Designing a minibinder against an ATPase

A tyrosine in a loop is the landmark of this site on the target, an ATPase (the sequence may cover just one domain). On one side of it lies a helix carrying glutamates and a threonine, and on the other an isoleucine and a group of positively charged side chains. The binder is a helical protein of 64 residues. All structures and binding effects described here are inferred by computation, and none has been observed in an experiment.

Target sequence: MKIINTLFILSIITGSYSLQAQVVEDTLLVKGVCKMCKERIETAAYIKGVKFASWNNETDELSIAYREDKTSREEIQESLLKAGHNVGDTKPTDEAYNSLPGCCRYDEVDKH

Starting binder: GEAEDALDELEAELYKVIVEARDNNGSYAAMIEEFRKILEEYPDLGEEAREVLEAVMEEYKAQQ

The predicted pose of the binder on its target:
């Protein structure tokens, strides 16, 4: 009961850390319109753990690289939704969308 | 840990400065001043904060 429990705890801790330092590359579709949207989208994407974020306004593709032990695709997506930008098939709240500057309101303005 | 979390937070804040400077035709001097202000918010990180800033600056130069 005594020594065996200590060894088991040590084994569990040692075995759990080795694979979580990896940088993951991914692409999200993020709706936007213009150069101002690019700054908004990239600023929202640069949360803790993100190493690279670049949004292409012609394709709506946001290229990201992030440390998977610090953040996730889902946390990055939530930040973008809070900024008012649609991500893939997920819509922001009406409040978040209505917070967009007029030139970023992708339901109302065409790309330029 | 706590120091690692603070370094990651610092890095994110520095990248936001770069995005703003790049997208608003900001001056190099203004960007450097914003970096200095941010680093003052993390006084306990010392040399590791400098290493983070150097890595972020390398990314900035690659985007030029």
């Amino acid at each position: 009961m005594k020594i065996i429990n200590t060894l088991f705890i040590l084994s569990i801790i040692t075995g759990s850390y080795s694979l979580q330092a990896q940088v993951v590359e991914d692409t999200l579709l993020v709706k936007g319109v213009c150069k101002m949207c690019k700054e908004r989208i990239e600023t929202a994407a640069y949360i803790k753990g993100v190493k690279f974020a670049s949004w292409n306004n012609e394709t709506d593709e946001l290229s990201i690289a992030y440390r998977e032990d610090k953040t996730s695709r889902e946390e990055i997506q939530e930040s973008l939704l809070k900024a008012g930008h649609n991500v893939g098939d997920t819509k922001p709240t009406d409040e978040a969308y209505n917070s967009l500057p007029g030139c970023c309101r992708y339901d109302e303005v065409d790309k330029h | 840990g706590e120091a690692e979390d603070a370094l990651d937070e610092l890095e994110a804040e520095l990248y936001k400065v770069i995005v703003e400077a790049r997208d608003n035709n900001g001056s190099y001097a203004a960007m450097i001043e914003e970096f200095r202000k941010i680093l003052e918010e993390y006084p306990d990180l010392g040399e590791e904060a400098r290493e983070v800033l150097e890595a972020v600056m390398e990314e900035y130069k690659a985007q030029q």

The starting binder meets the target with its first helix. Near the beginning of that helix, Glu4, Asp5, Asp8 and Glu11 face the target's Lys48, Lys51, Arg67 and Lys70. In the middle, Ala12, Tyr15, Lys16 and Val19 lie over the area around the target's Tyr46 and Ile47. At the far end, Arg22, Asp23 and Asn24 approach the target's Glu39 and Glu42. Each round mutates the working design, meaning the best binder so far, and is judged against it.

1. What follows from mutating Met57 to Ala, in the binder's third helix? The result is a large predicted loss, and Met57 stays. The methionine has no lasting contact with the target, yet the variant cannot be placed reliably on the site. Contacts do not explain this. One possibility is that the long nonpolar side chain supports the binder's own fold.

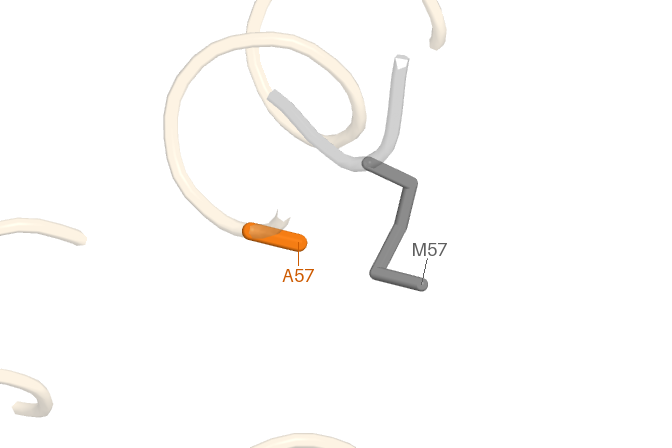
Met57 to Ala, with no target residue near enough to draw; close-ups show the old side chain in gray, the new one in orange and target residues in blue. The close-ups each come from a single predicted structure, whose polar contacts are dashed; the discussion ignores those that don't recur across predictions.

2. How does the binder fare with Asp8 to Trp, in the first helix? Predicted affinity decreases sharply, so the mutation is dropped. Asp8 rests against the target's Lys48 and Lys70 and forms a salt bridge with Lys70. Tryptophan removes the charge and adds a large, rigid ring system, which may be hard to fit between these lysines. No dependable binding arrangement emerges to confirm that.

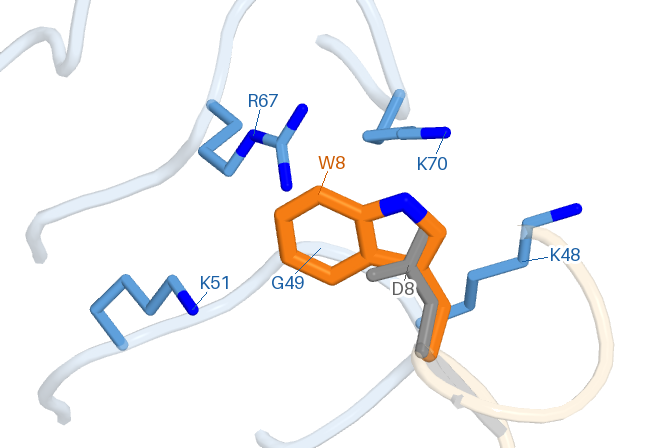
Asp8 to Trp, overlaid on the earlier design's pose, with target Lys48, Lys51, Arg67 and Lys70.

3. What do Glu11 to Ser, Val19 to Ala and Arg22 to Glu do together? The combination is predicted to be strongly deleterious and is discarded. Glu11 pairs with the target's Lys51, Val19 sits against Glu39, Glu42 and Tyr46, and Arg22 pairs with Glu42. The variant, whose position on the target is uncertain, gives up a charge, shrinks a nonpolar side chain and brings an acid toward an acidic surface. Any of these could be responsible.

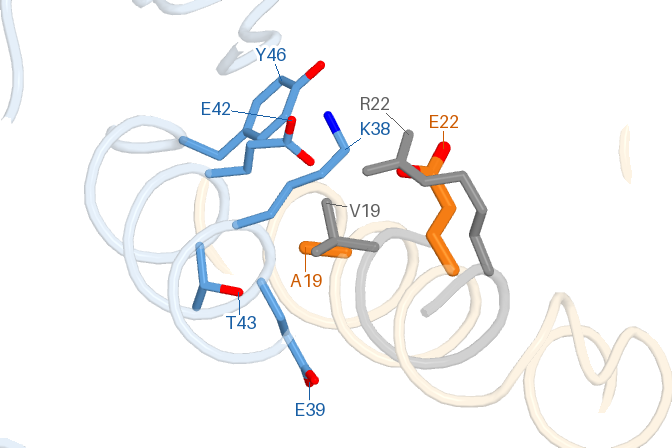
Val19 to Ala and Arg22 to Glu, overlaid on the earlier design's pose, with target Lys38, Glu39, Glu42, Thr43 and Tyr46.

4. What is the effect of Lys16 to Arg? It brings a large predicted loss, and the starting binder remains the working design. Lys16 lies against the target's Thr43 and Tyr46. Arginine keeps the positive charge but ends in a broader, flat group, and with it the model finds no convincing placement for the binder. The contacts offer no clear reason for so large a response.

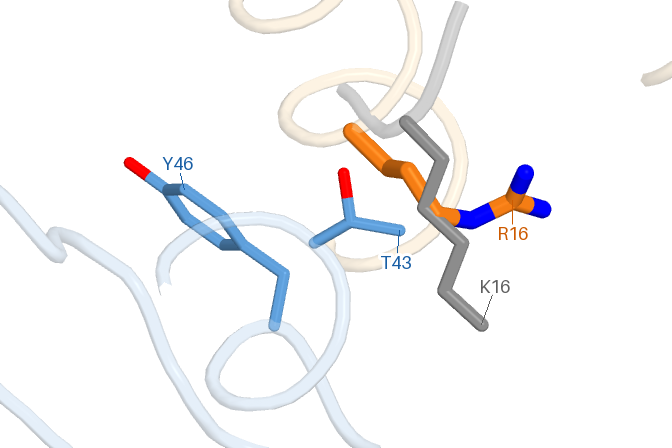
Lys16 to Arg, with target Thr43 and Tyr46.

5. Where does Tyr15 to Arg lead? Predicted affinity increases, and Arg15 enters the working design. The tyrosine lies against the target's Tyr46 and Lys51. Arginine preserves both contacts and adds a hydrogen bond to the backbone of Lys51, which plausibly outweighs the cost of bringing like charges together. Elsewhere, the binder's Arg22 is no longer close to the target's Lys38, which may ease some repulsion.

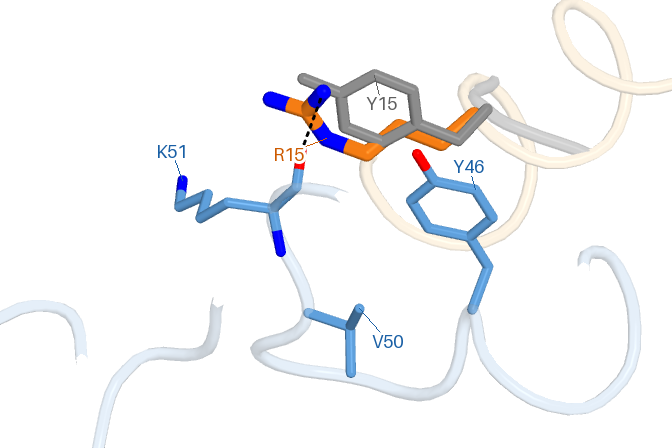
Tyr15 to Arg, with target Tyr46, Val50 and Lys51.

6. What happens when Ala12 is mutated to Gly? A large predicted loss follows, so the alanine is retained. Its methyl group touches the target's Ile47, making a small nonpolar contact in a highly charged site. Glycine has no side chain to offer and also tends to destabilize helices. Either effect could explain why the variant has no trustworthy fit to the target.

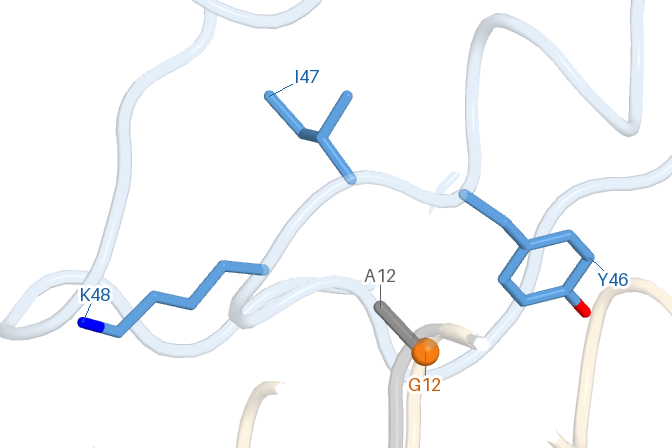
Ala12 to Gly, with target Tyr46, Ile47 and Lys48.

7. How does Arg15 to Ser compare with the working design? Predicted affinity decreases steeply, and Arg15 stays. Serine can form hydrogen bonds, but it is probably too short to lie along the target's Tyr46 and Lys51 or to reach the Lys51 backbone as arginine does. The variant's placement is unresolved. Since tyrosine also makes those side-chain contacts, reach appears to matter here.

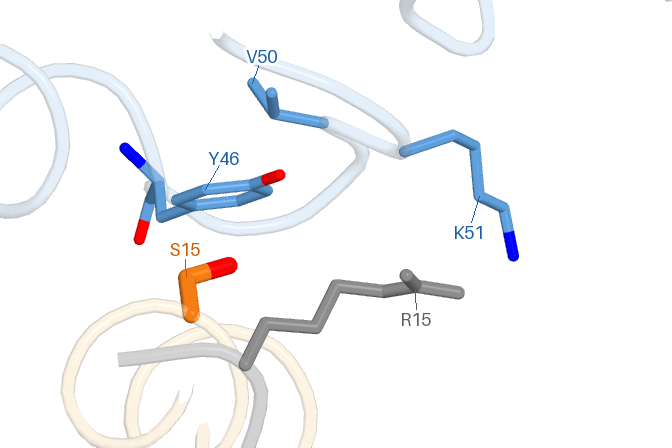
Arg15 to Ser, overlaid on the earlier design's pose, with target Tyr46, Val50 and Lys51.

8. What comes of Lys16 to Ile? This mutation is predicted to be neutral and is not carried forward. Isoleucine meets the same target residues as lysine, Thr43 and Tyr46. That suggests lysine contributes mainly through the hydrocarbon part of its side chain, and that a positive charge is not essential at this position.

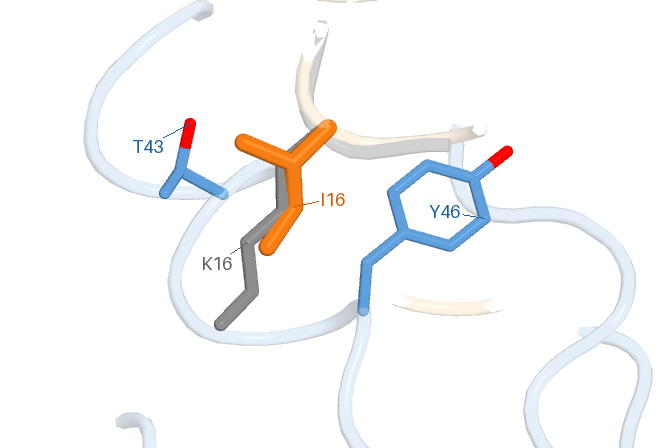
Lys16 to Ile, with target Thr43 and Tyr46.

9. What is the joint effect of Lys16 to Thr, Val19 to Asp and Asn24 to His? They produce a large predicted loss, and none is kept. Threonine offers less surface to the target's Thr43 and Tyr46, aspartate replaces a nonpolar group with a negative charge beside Glu39 and Glu42, and histidine may not reproduce the hydrogen bond from Asn24 to Glu39. Asp19 is a natural suspect, but the mutations are not tested separately and no reliable complex is obtained.

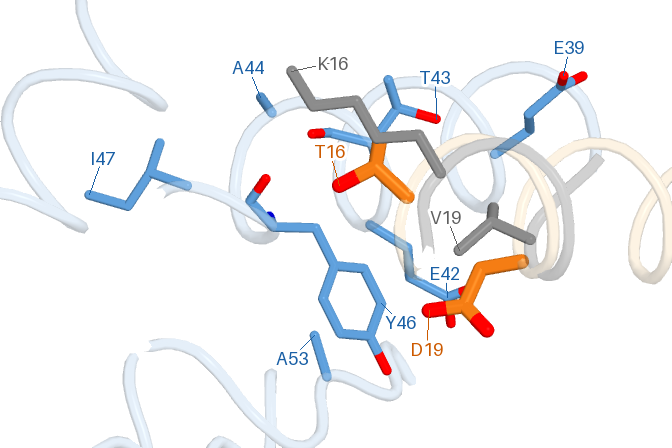
Lys16 to Thr and Val19 to Asp, overlaid on the earlier design's pose, with target residues including Glu39, Glu42, Thr43 and Tyr46.

10. What does the charge reversal Glu20 to Lys do? It is predicted to be beneficial, and the working design now carries Lys20 alongside Arg15. Glu20 sits near the target's Glu39, where the negative charges would repel. Lysine only grazes Glu39, so the predicted gain more likely comes from relieving that repulsion than from forming a strong new pair.

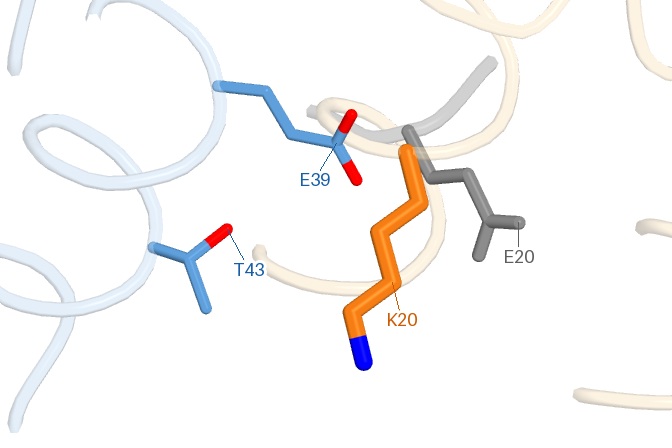
Glu20 to Lys, with target Glu39 and Thr43.

11. How does Lys16 to Leu turn out? Predicted affinity decreases greatly, and the lysine remains. Its contacts with the target's Thr43 and Tyr46 give way to an ill-defined binding arrangement. Isoleucine, an isomer of leucine, is tolerated in round 8, so being nonpolar is evidently not enough. The different branching may matter, as may the newly added Lys20, but the contacts cannot settle this.

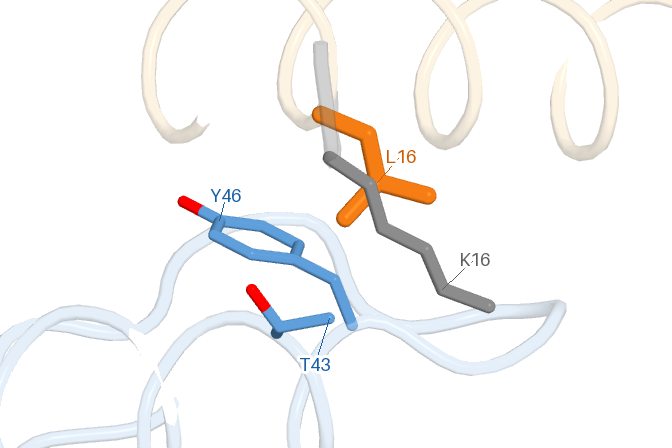
Lys16 to Leu, with target Thr43 and Tyr46.

12. What results from Asp8 to Leu? There is a predicted gain, and Leu8 joins the working design. Aspartate touches the target's Lys48 and Lys70 and pairs with the latter, whereas leucine simply rests against Lys70. In this variant the binder's Asp5 forms a salt bridge with Lys70, Glu4 regains one with Arg67, and Arg15 no longer brings its charge close to that of Lys51. Neighboring acids therefore seem able to handle the charge pairing while leucine covers the lysine's hydrocarbon stem. Tryptophan may have been too bulky for that role.

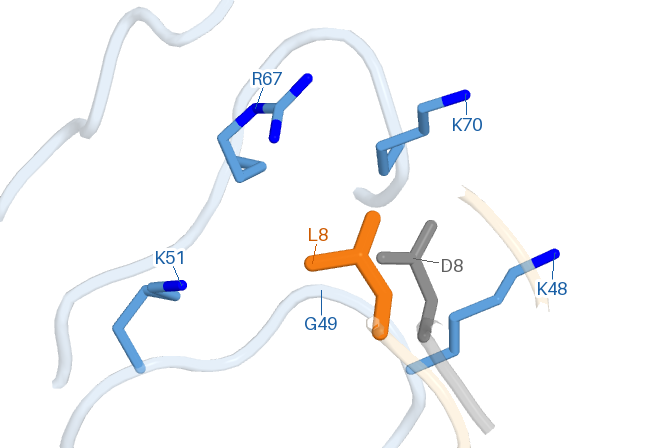
Asp8 to Leu, with target Lys48, Lys51, Arg67 and Lys70.

13. What does Lys16 to Ser mean for binding? The mutation is predicted to be highly deleterious and is set aside. Where lysine lies firmly against the target's Thr43 and Tyr46, serine hardly reaches either. Position 16 appears to need enough side chain to cover this surface, although the leucine result shows that size alone is no guarantee.

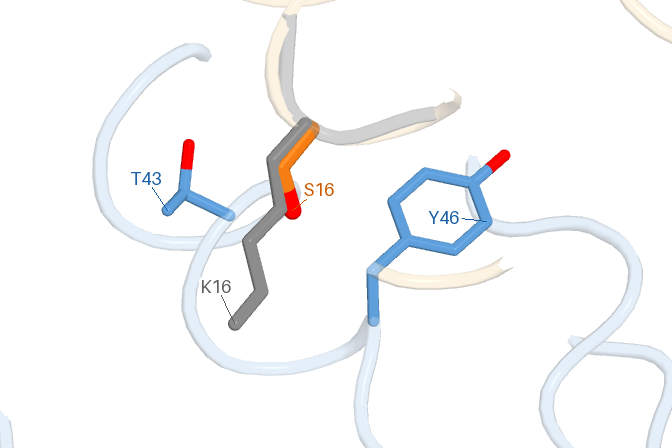
Lys16 to Ser, with target Thr43 and Tyr46.

14. How does Lys16 to Arg behave in the current working design? Predicted affinity is essentially unchanged, so Lys16 stays. Arginine keeps the contact with the target's Thr43 but trades lying against Tyr46 for a hydrogen bond to its backbone. The binder's Asp23 also ceases to be close to the target's Glu42. The contrast with round 4 suggests that Leu8, Arg15 and Lys20, taken together, make the binder more tolerant of this mutation.

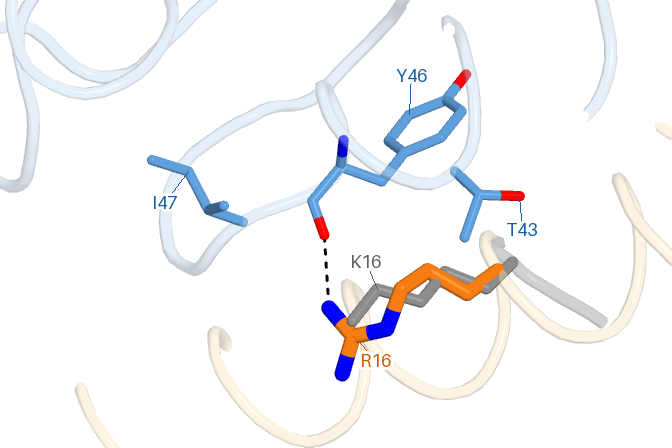
Lys16 to Arg, with target Thr43, Tyr46 and Ile47.

15. What about Phe35 to Met, in the second helix? It is predicted to be neutral, and the working design keeps its phenylalanine. Neither side chain makes sustained contact with the target. Methionine is also large and nonpolar, so it may preserve the binder's internal packing in a way that alanine at position 57 perhaps does not.

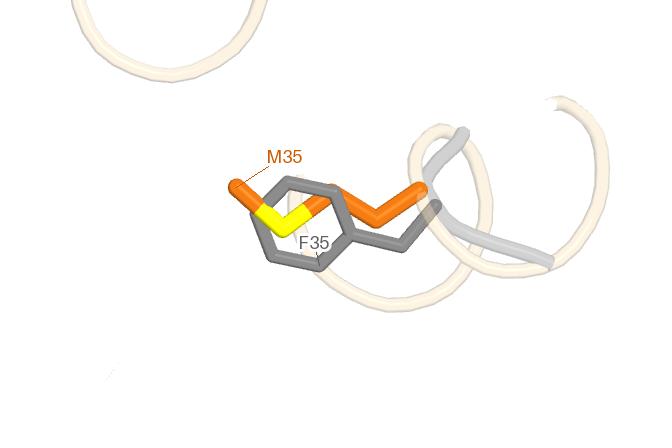
Phe35 to Met, with no target residue near enough to draw.

16. What is the combined result of Ile18 to Val, Arg22 to Lys and Asp23 to Ala? Predicted affinity increases, and all three are adopted. Positions 18 and 22 have no persistent target contact either just before or after the change. Asp23 hydrogen-bonds to the backbone of the target's Glu39, but it also holds a negative charge near Glu39 and Glu42. Alanine gives up the bond and the charge while still touching Glu39. Reduced repulsion is a plausible explanation, though no single mutation can be credited.

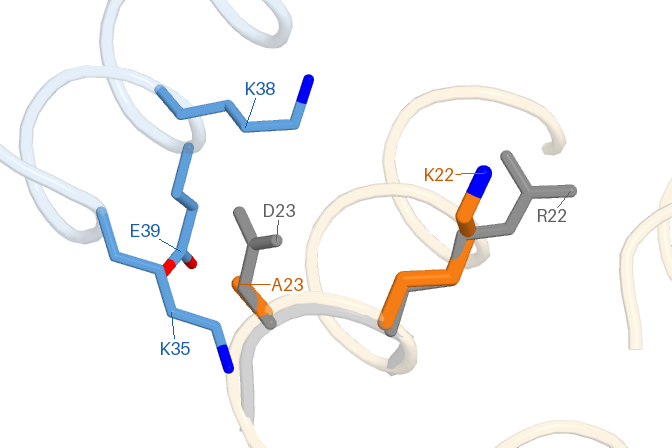
Asp23 to Ala and Arg22 to Lys, with target Lys35, Lys38 and Glu39.

17. With those mutations in place, what does Lys16 to Arg do? There is no appreciable predicted gain or loss, and the lysine is kept. As in round 14, arginine touches the target's Thr43 and exchanges lysine's packing against Tyr46 for a backbone hydrogen bond. The two interactions appear to be worth about the same in this setting.

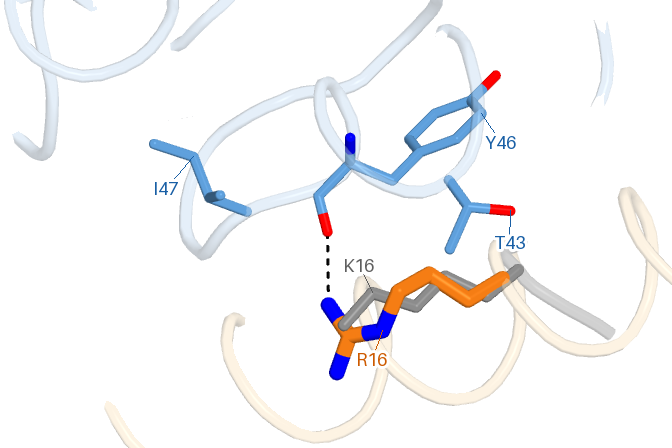
Lys16 to Arg, with target Thr43, Tyr46 and Ile47.

The best design overall is the one from round 16, which carries Asp8 to Leu, Tyr15 to Arg, Ile18 to Val, Glu20 to Lys, Arg22 to Lys and Asp23 to Ala. It shows a large predicted gain over the starting binder, and its interface is modelled with confidence.

Final binder: GEAEDALLELEAELRKVVVKAKANNGSYAAMIEEFRKILEEYPDLGEEAREVLEAVMEEYKAQQ

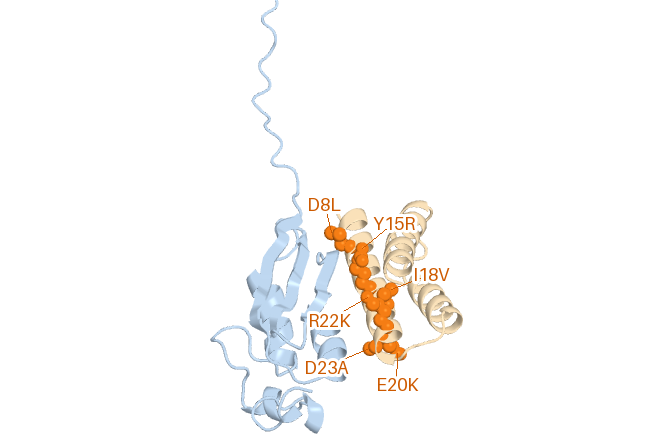
The final complex, with the target in pale blue, the binder in pale orange and the side chains that differ from the start as orange spheres.

What does this target want from a binder? The predictions favor a helix whose chemistry changes along its length. At the target's basic end, Glu4 pairs with Arg67 and Lys70, Asp5 with Lys70, and Glu11 with Lys51. Among these acids, a medium-sized nonpolar residue is favored at position 8, where leucine lies against the target's Lys48 and Lys70 in the final model and tryptophan is poorly tolerated.

In the middle, the predictions favor close cover of the target's Tyr46 and Ile47. That means alanine over glycine at position 12, and a long side chain at 15, preferably an arginine that reaches the Lys51 backbone. Lysine is the dependable choice at 16, where isoleucine and arginine match it in some backgrounds, while leucine and serine fall far short. Val19 lies against the target's Glu39, Glu42 and Tyr46, though it is only ever mutated in combination.

Near the target's Glu39 and Glu42, the predictions favor avoiding acids, with lysine at position 20 and, on less direct evidence, alanine at 23. Away from the interface, they favor keeping substantial nonpolar side chains such as the binder's Met57.